# Editing a Nanobody Against an Anti-Anti-Sigma Factor

The target is an anti-anti-sigma factor from *Nonomuraea solani*, or possibly one domain of it.

Target sequence: MYGRHPPLTDVTLVPHPLGLKVTGEIDYANRHVLAGALDQALQTGKQDLRLDLSGLTFIDVAGMRVIVAGAGRLPQGRRLILAPVSPQARRLLTLTGWRHASGLHMP

Starting nanobody, numbered sequentially along the chain: QVQLVESGGGLVQAGGSLRLSCAASGFTFNPLIIAWYRQAPGKEREWVAAIFVLIGDLKYADSVKGRFTISRDNAKNTVYLQMNSLKPEDTAVYYCYVSGRRSYWGQGTQVTVSA

Structure prediction before any mutation:
């Protein structure tokens, strides 16, 4: 991607098991789309929600906070499962200390 | 295969109005997220408005709140962006975005707002 803007973020539904797949980059221009998609998924099911971040090439701290806040809104016994994560997302979760945030699970 | 075709762009003087349409076609069209984005020359593409279909929520970027309205007509598989009180800063290519089990982008429609 020399000399180009990063790819646009895509957020898509994975039905079984219930989850979302996020590809591209998350920044100020699109984190509201991620937030809304999480809100929908959290309201439409009672099972653990899976979030596939393998195609995520970049996420900023505010974008990761959207994910962590979503996990924190889950009732006890329900988890937001980050599987798989990209190397950048894993490093950011480690640096922020959010790897073990309430409701969040990284297998 | 879903296809998205935007229309309704054009030239307009500041203070004017335009209505953008995004027609969707294809066998299975069950959107989860419907959004409009725009990209001004030399700038990154930015989110403008969205419908979160399952919860019925509408969201707008701060720069367009009170001036733009996103809507849809389910019978026509069409999404609209009503743009009122247009400003030169609204000049951009406007893109329709739809996401469900897959995501799709339209090719864009040019909106130019003259002073």
């Amino acid at each position: 991607m020399y000399g180009r803007h990063p790819p646009l973020t895509d957020v898509t539904l994975v039905p079984h098991p219930l989850g979302l797949k996020v590809t591209g980059e998350i920044d100020y221009a699109n984190r509201h789309v991620l937030a809304g998609a999480l809100d929908q998924a959290l309201q439409t099911g009672k099972q653990d929600l899976r979030l596939d971040l393998s195609g995520l090439t970049f996420i900023d701290v505010a974008g990761m906070r959207v994910i962590v806040a979503g996990a924190g809104r889950l009732p006890q016994g329900r988890r937001l499962i980050l599987a798989p994560v990209s190397p950048q997302a894993r490093r950011l979760l480690t640096l922020t200390g959010w790897r073990h945030a309430s409701g969040l699970h990284m297998p | 295969q879903v296809q998205l075709v935007e229309s309704g762009g054009g030239l307009v003087q500041a203070g004017g109005s335009l209505r953008l349409s995004c027609a969707a076609s294809g066998f299975t069209f069950n959107p989860l997220i419907i959004a409009w984005y725009r990209q001004a020359p030399g700038k990154e593409r930015e989110w403008v408005a969205a419908i979160f279909v399952l919860i019925g929520d509408l969201k707008y970027a701060d720069s367009v709140k009170g001036r733009f309205t996103i809507s849809r007509d389910n019978a026509k598989n069409t999404v609209y962006l009503q743009m009122n009180s247009l400003k030169p800063e609204d000049t951009a290519v406007y893109y329709c975005y739809v996401s469900g089990r897959r995501s799709y982008w339209g090719q864009g429609t040019q909106v130019t707002v003259s002073a």

The structures and binding effects described here may be plausible, but all were computed and none measured.

## 1. Val53→Pro

Val53→Pro, in the binder's CDR2, increased predicted affinity over the starting design. The backbone of Val53 had formed a hydrogen bond with Gln40, on a target helix. Proline only grazed that residue, and neighboring binder Leu54 lost its contact with target Thr44.

The contacts therefore did not explain the gain. Proline's ring restricts backbone rotation, so it may have held the loop in a favorable shape. This mutant became the parent.

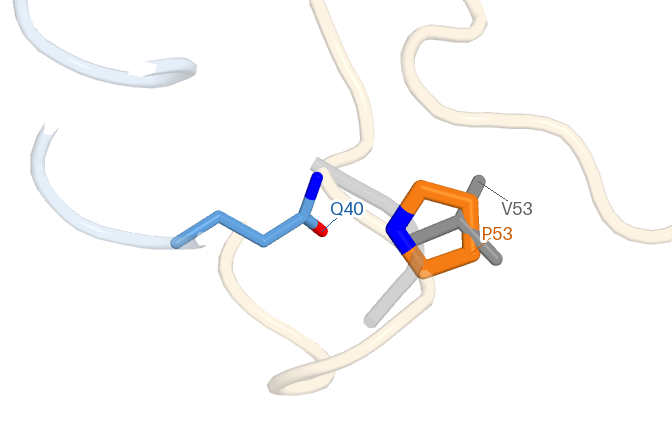
Val53→Pro beside target Gln40, with the old side chain in gray, the new one in orange and the target's residues in blue. These views use one predicted model apiece and draw its polar contacts as dashes; a bond that most other predictions lack is treated as absent in the text.

## 2. Phe52→Tyr/Ser99→Ala

With Phe52→Tyr/Ser99→Ala, predicted affinity fell sharply. In the parent, CDR2's Phe52 lay against Gly36 and Ala37 of the target helix, while CDR3's Ser99 hydrogen-bonded to the backbone of Val11 in a target strand. The mutant could not be placed reliably on the target.

Tyrosine brought a hydroxyl to a nonpolar contact, and alanine removed one from a polar contact. Either could have been costly, and the parent was kept.

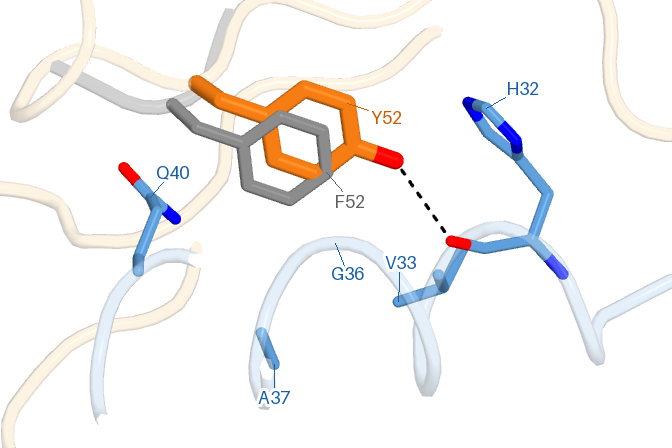
Phe52→Tyr with target His32, Val33, Gly36, Ala37 and Gln40.

## 3. Ile55→His

Predicted affinity decreased with Ile55→His in CDR2. Isoleucine had rested against target Gln40 and Gln43. Histidine still touched Gln43 and added a hydrogen bond to it, but gave up Gln40.

A hydrogen bond to an exposed side chain often earns little, because water can supply the same interaction. Here it apparently failed to repay the lost packing, and Ile55 stayed.

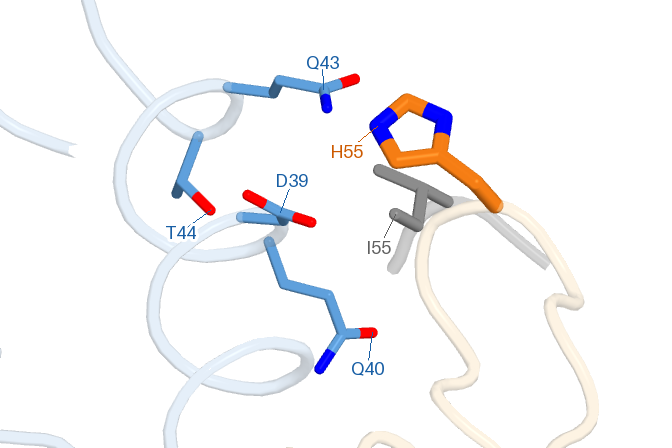
Ile55→His near target Asp39, Gln40, Gln43 and Thr44.

## 4. Phe52→Ile/Tyr97→His

The pair Phe52→Ile/Tyr97→His lowered predicted affinity. The binder adopted a different pose, with Ile52 against target Leu92 and Leu95 instead of Gly36 and Ala37. At the base of CDR3, Tyr97 had hydrogen-bonded to target Asp10 and the Val11 backbone, whereas histidine found no lasting partner.

Replacing a flat ring with a branched chain and shortening a hydrogen-bonding side chain may each have loosened the original arrangement. Neither edit was kept.

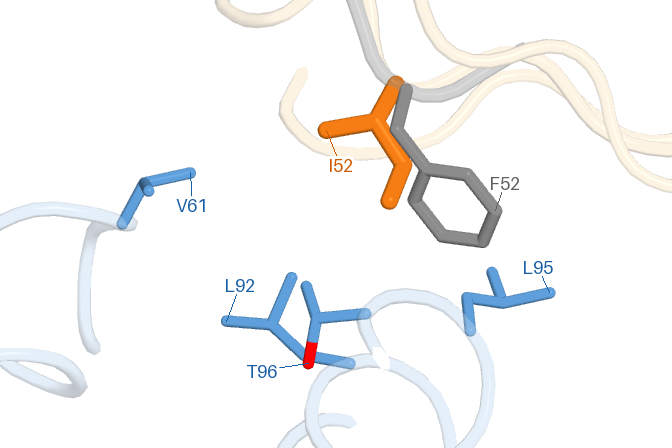
Phe52→Ile with target Val61, Leu92, Leu95 and Thr96, the old binder laid onto the new pose.

## 5. Leu54→Glu/Arg102→Lys

A large decrease in predicted affinity followed Leu54→Glu/Arg102→Lys. CDR2's Leu54 had leaned on target Gln40 and bonded to it through the backbone. In the mutant's altered pose, Glu54 contacted target Asp60 and Val61 and hydrogen-bonded to the backbone of Val61 and Ala62, which put its negative charge close to that of Asp60. In CDR3, Arg102 had only brushed target Thr12, and lysine made no consistent contact.

Charging position 54 was the more drastic change and the likelier cause, although the edits were not separated. Both were discarded.

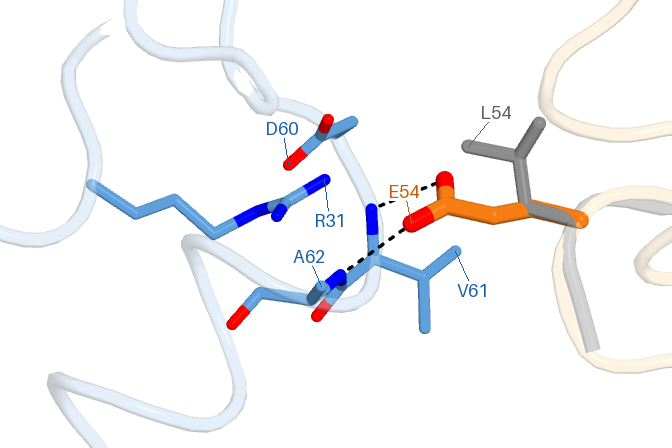
Leu54→Glu with target Arg31, Asp60, Val61 and Ala62, the old binder superimposed on the new pose.

## 6. Ser103→Tyr

Ser103→Tyr, in CDR3, reduced predicted affinity substantially. Serine had donated a hydrogen bond to target Asp10. Tyrosine lost that bond and instead lay across target Pro7, Asp10 and Thr12. Elsewhere, binder Arg45 gained contact with target His5, and binder Tyr97 with Asp10.

The broader contact brought no benefit. Serine holds its hydroxyl close to the backbone, probably at the right distance for the carboxylate, while tyrosine holds it much farther out. The parent remained unchanged.

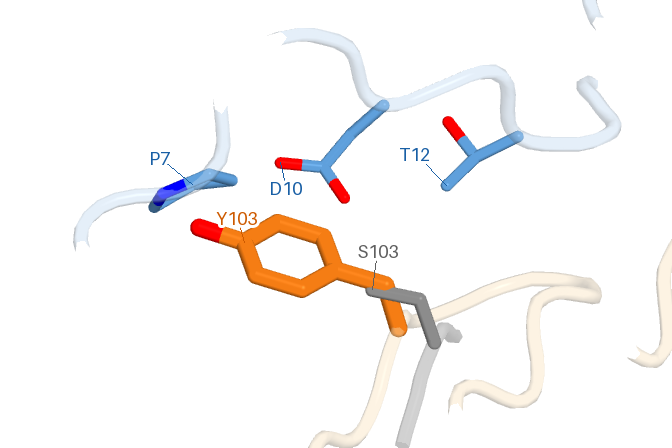
Ser103→Tyr against target Pro7, Asp10 and Thr12.

## 7. Leu54→Tyr/Ser99→Arg

For Leu54→Tyr/Ser99→Arg, predicted affinity dropped steeply. The parent had used Leu54 to engage target Gln40 and Ser99 to bond with the target's Val11 backbone. No dependable arrangement emerged for the mutant.

A long, charged arginine could plausibly have crowded the place where serine met the strand. The result therefore said little about aromatic rings at position 54, and neither edit went forward.

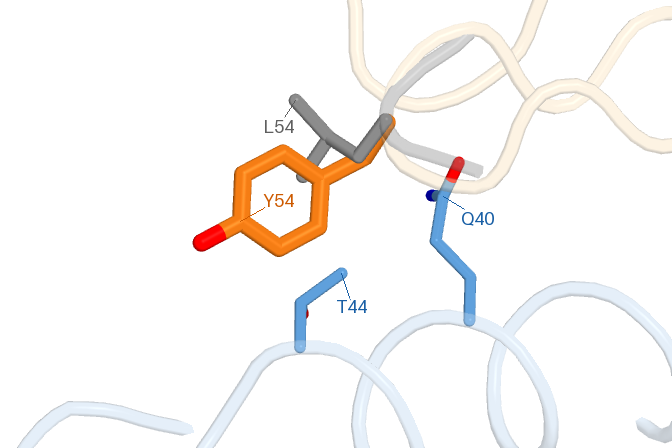
Leu54→Tyr near target Gln40 and Thr44, the mutant laid onto the parent's pose.

## 8. Phe52→Lys/Leu54→Ser

Phe52→Lys/Leu54→Ser brought a large loss of predicted affinity. Both original CDR2 side chains had faced the target helix, Phe52 at Gly36 and Ala37 and Leu54 at Gln40. With both replaced, the binder's position became uncertain.

Lysine introduced a charge that would be expensive to bury against glycine and alanine, and serine removed most of leucine's bulk. Together they probably left too little nonpolar surface to cover the helix. The parent was retained.

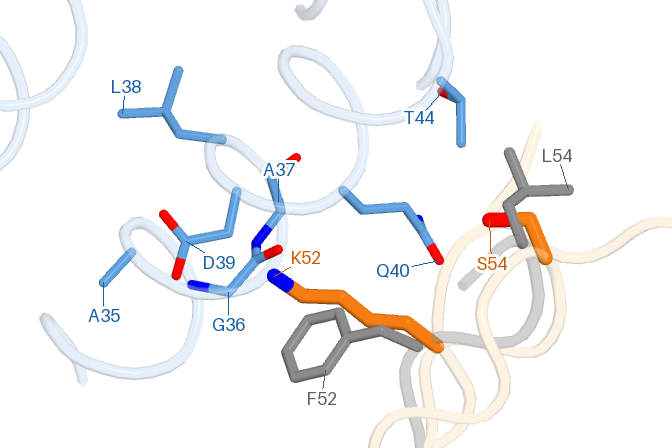
Phe52→Lys/Leu54→Ser beside target Gly36, Ala37, Gln40 and Thr44, the mutant overlaid on the parent's pose.

## 9. Ser103→Gly

Predicted affinity decreased greatly with Ser103→Gly. The edit removed the hydroxyl that had bonded to target Asp10, and the resulting complex was too uncertain to interpret.

Glycine may also have made CDR3 more flexible. Still, a larger and a smaller replacement had now both fared badly, which suggested that serine's particular hydrogen bond mattered. Ser103 stayed.

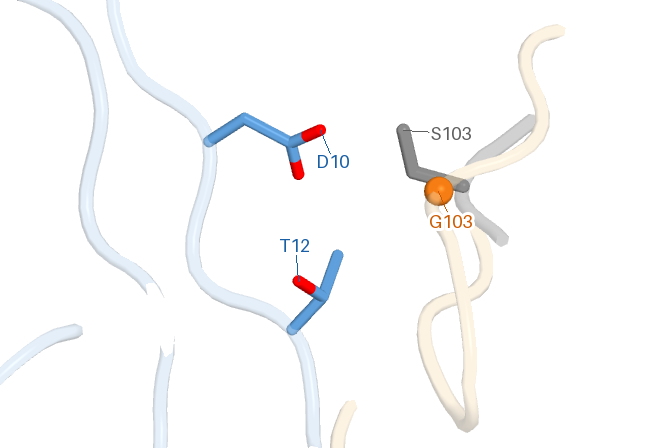
Ser103→Gly next to target Asp10 and Thr12.

## 10. Lys59→Thr

The CDR2 edit Lys59→Thr decreased predicted affinity. Lysine had made only glancing contact with target His32 and Gly36, and the shorter threonine did not reliably reach the target. Binder Ile33 picked up a contact with target Val33.

These small shifts did not clearly account for the decrease. Lysine's reach, or its positive charge in the vicinity of target Asp39, may have helped, and it was kept.

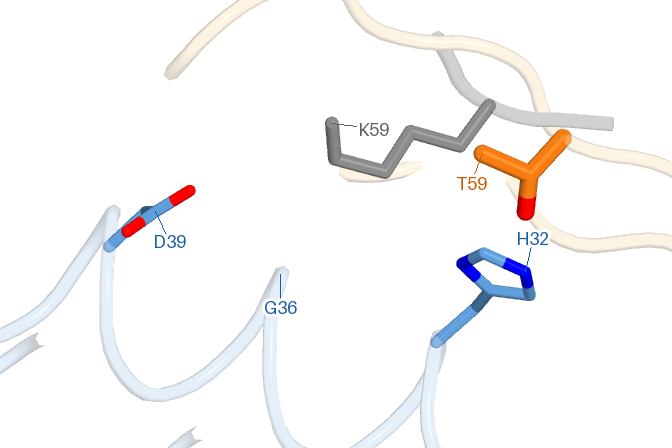
Lys59→Thr near target His32, Gly36 and Asp39.

## 11. Pro53→Thr

With Pro53→Thr, predicted affinity went down. Proline had scarcely met target Gln40, while threonine restored the backbone hydrogen bond that valine once made there.

Both residues that formed this bond thus fared worse than proline, which did not. That supported the inference that position 53 contributed mainly by shaping CDR2. Proline remained in the parent.

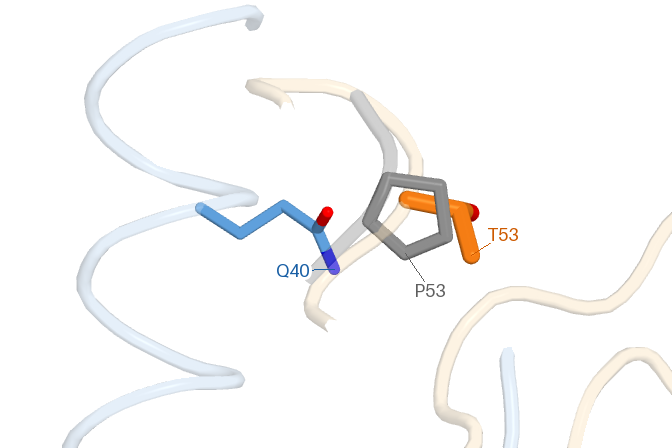
Pro53→Thr beside target Gln40.

## 12. Leu54→Trp/Tyr97→Trp

Leu54→Trp/Tyr97→Trp raised predicted affinity. Leu54 had contacted only target Gln40. Tryptophan preserved that contact and the backbone hydrogen bond, and extended to Ala41 and Thr44 on the target helix and Leu13 on the strand. At binder position 97, tyrosine's hydrogen bonds to target Asp10 and the Val11 backbone gave way to packing against Asp10 and Val33.

The broad indole at position 54 seemed well suited to covering the largely nonpolar surface between helix and strand, though this mutant alone could not assign the credit. Both edits entered the parent.

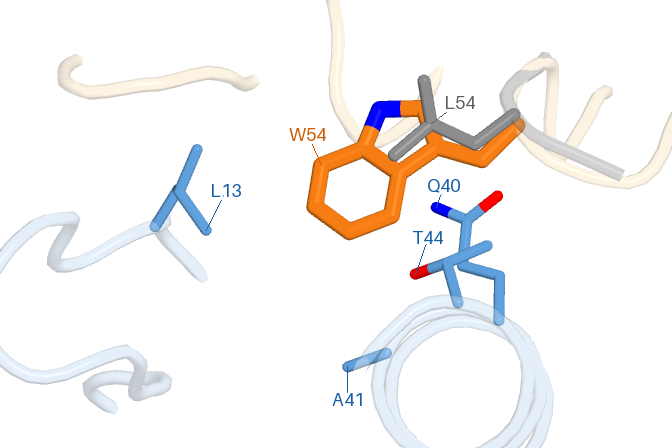
Leu54→Trp among target Leu13, Gln40, Ala41 and Thr44.

## 13. Trp54→Leu/Arg101→Glu

Predicted affinity declined with Trp54→Leu/Arg101→Glu. Leucine held on to target Gln40 but no longer reached Leu13, Ala41 or Thr44, and binder Leu32 lost contact with target Val11. In CDR3, glutamate lay against target Pro15 just as arginine had.

The lost packing pointed toward position 54, but a cost from reversing the charge at 101 could not be excluded. Trp54 and Arg101 were retained.

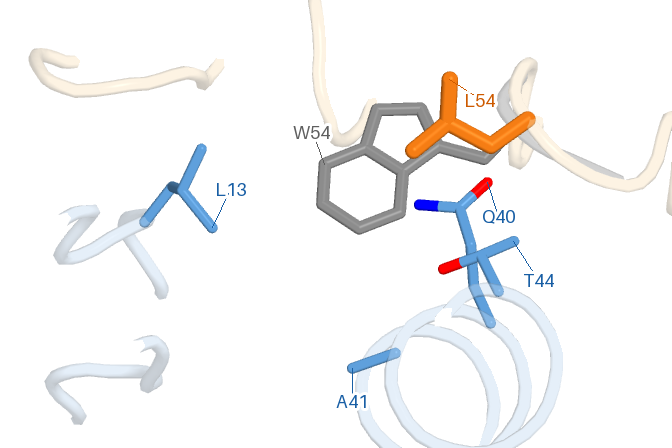
Trp54→Leu with target Leu13, Gln40, Ala41 and Thr44.

## 14. Leu32→Asn/Phe52→Tyr

Combining the edits Leu32→Asn/Phe52→Tyr cut predicted affinity sharply. CDR1's Leu32 had nestled against target Val11, Thr12, Leu13 and Leu20, with a backbone hydrogen bond to Gln40. In this parent, Phe52 covered target Val33, Gly36, Ala37 and Gln40. The mutant had no well-defined placement.

Asparagine resembles leucine in size, but its amide needs polar partners that these mostly hydrophobic side chains could hardly offer. Tyr52 had now appeared in two large decreases, though never alone. Both edits were dropped.

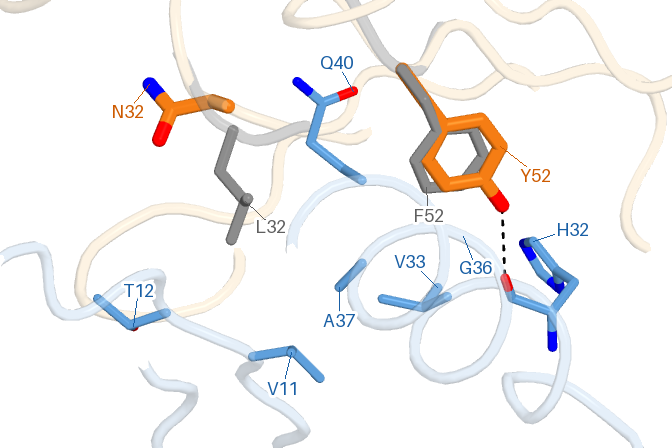
Leu32→Asn/Phe52→Tyr with target Val11, Thr12, Val33, Gly36, Ala37 and Gln40.

## 15. Phe29→Ser

An increase in predicted affinity came with Phe29→Ser in CDR1. Neither phenylalanine nor serine touched the target consistently, so direct contacts offered no explanation.

Removing a bulky ring might have let the loop settle differently around binder Leu32 and Ile33, but this was conjecture. The mutant became the new parent.

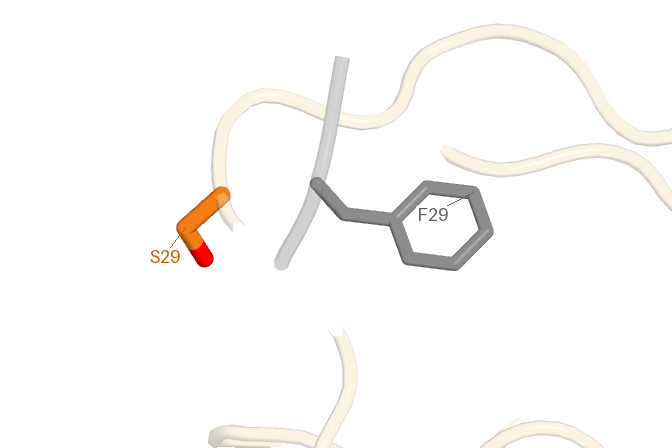
Phe29→Ser, with no target residue near enough to be drawn.

## 16. Trp54→Gln/Ile55→Leu

Trp54→Gln/Ile55→Leu lowered predicted affinity. Gln54 kept the interactions with target Gln40 and hydrogen-bonded to Thr44, but lost tryptophan's packing with Leu13, Ala41 and Thr44. Leu55 maintained isoleucine's contacts with target Gln40 and Gln43, adding contact with Thr44 and a backbone hydrogen bond to Gln40.

New hydrogen bonds apparently could not replace the surface buried by the indole, although leucine's own effect was unresolved. The parent was kept.

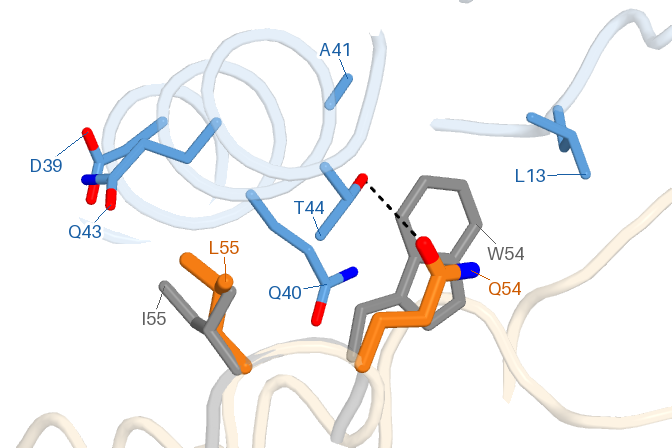
Trp54→Gln/Ile55→Leu with target Leu13, Gln40, Ala41, Gln43 and Thr44.

## 17. Ser99→Leu

Predicted affinity fell heavily with Ser99→Leu. Serine had hydrogen-bonded to the backbone of target Val11, and without it the binder could not be positioned with confidence.

This edit isolated a position previously changed only in pairs. Alanine, arginine and leucine differ widely in size, yet all lack serine's hydroxyl and all appeared in mutants with large decreases. A short hydrogen-bonding side chain thus seemed important against this strand, and Ser99 stayed.

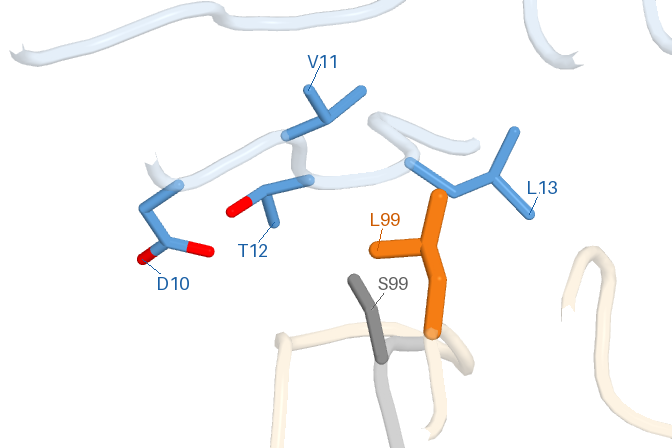
Ser99→Leu alongside target Asp10, Val11, Thr12 and Leu13.

## 18. Trp97→Tyr

Trp97→Tyr left predicted affinity essentially unchanged. Tryptophan had rested against target Asp10, and tyrosine hydrogen-bonded to it instead.

Either large aromatic residue therefore seemed adequate. This also suggested that the gain in mutant 12 had come mainly from Trp54, although the parent had since acquired Ser29. Trp97 was left in place.

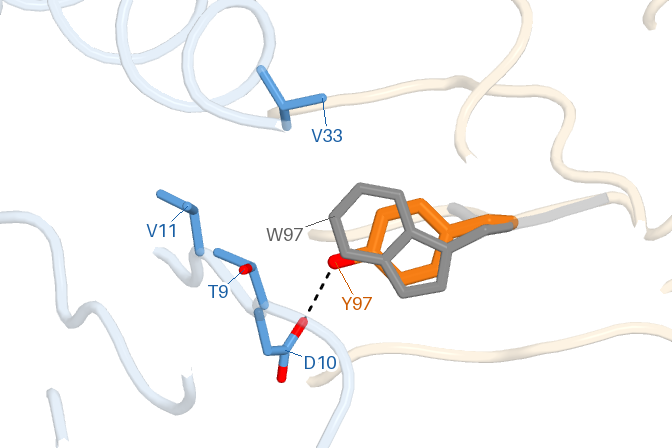
Trp97→Tyr near target Thr9, Asp10, Val11 and Val33.

## 19. Gly100→Glu

With Gly100→Glu in CDR3, predicted affinity stayed about the same. Both residues formed a backbone-to-backbone hydrogen bond with target Leu13.

Such a bond does not need a particular side chain, provided the loop keeps its shape, which probably explained the tolerance. The parent kept Gly100.

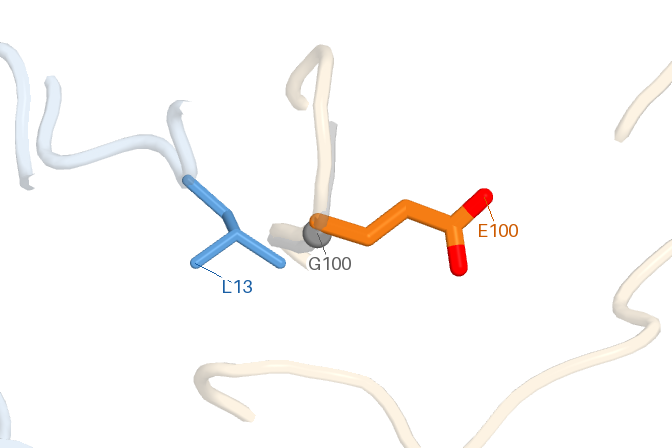
Gly100→Glu beside target Leu13.

## What the predictions favor

The best design was mutant 15, carrying Phe29→Ser/Val53→Pro/Leu54→Trp/Tyr97→Trp. Its predicted affinity was far higher than that of the starting nanobody, and its interface was modelled with confidence.

Final sequence: QVQLVESGGGLVQAGGSLRLSCAASGFTSNPLIIAWYRQAPGKEREWVAAIFPWIGDLKYADSVKGRFTISRDNAKNTVYLQMNSLKPEDTAVYYCWVSGRRSYWGQGTQVTVSA

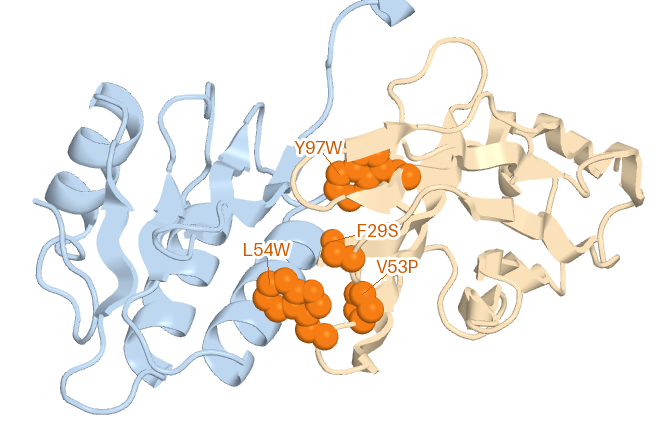
The final complex, with the target in pale blue, the binder in pale orange and the side chains that differ from the start as orange spheres.

Along the target helix, the predictions favored broad, nonpolar side chains: binder Phe52 over Gly36 and Ala37, Trp54 reaching from Gln40, Ala41 and Thr44 across to Leu13, and Ile55 against Gln40 and Gln43. Binder Leu32 supplied hydrophobic contact with target Val11, Leu13 and Leu20. The evidence for binder positions 32, 52 and 54 came from paired edits and was less direct.

Along the target strand, they favored small hydroxyl side chains, with binder Ser99 bonding to the Val11 backbone and Ser103 to Asp10. Binder position 97 accepted tyrosine or tryptophan, and position 100 tolerated glutamate while keeping its backbone bond. Binder Pro53, Ser29 and Lys59 were also preferred, for reasons the contacts left unclear.

The changes to avoid, by these predictions, were replacing Ser99 or Ser103, putting polar or charged groups at binder positions 32, 52 and 54, and trading packing on the helix for extra hydrogen bonds.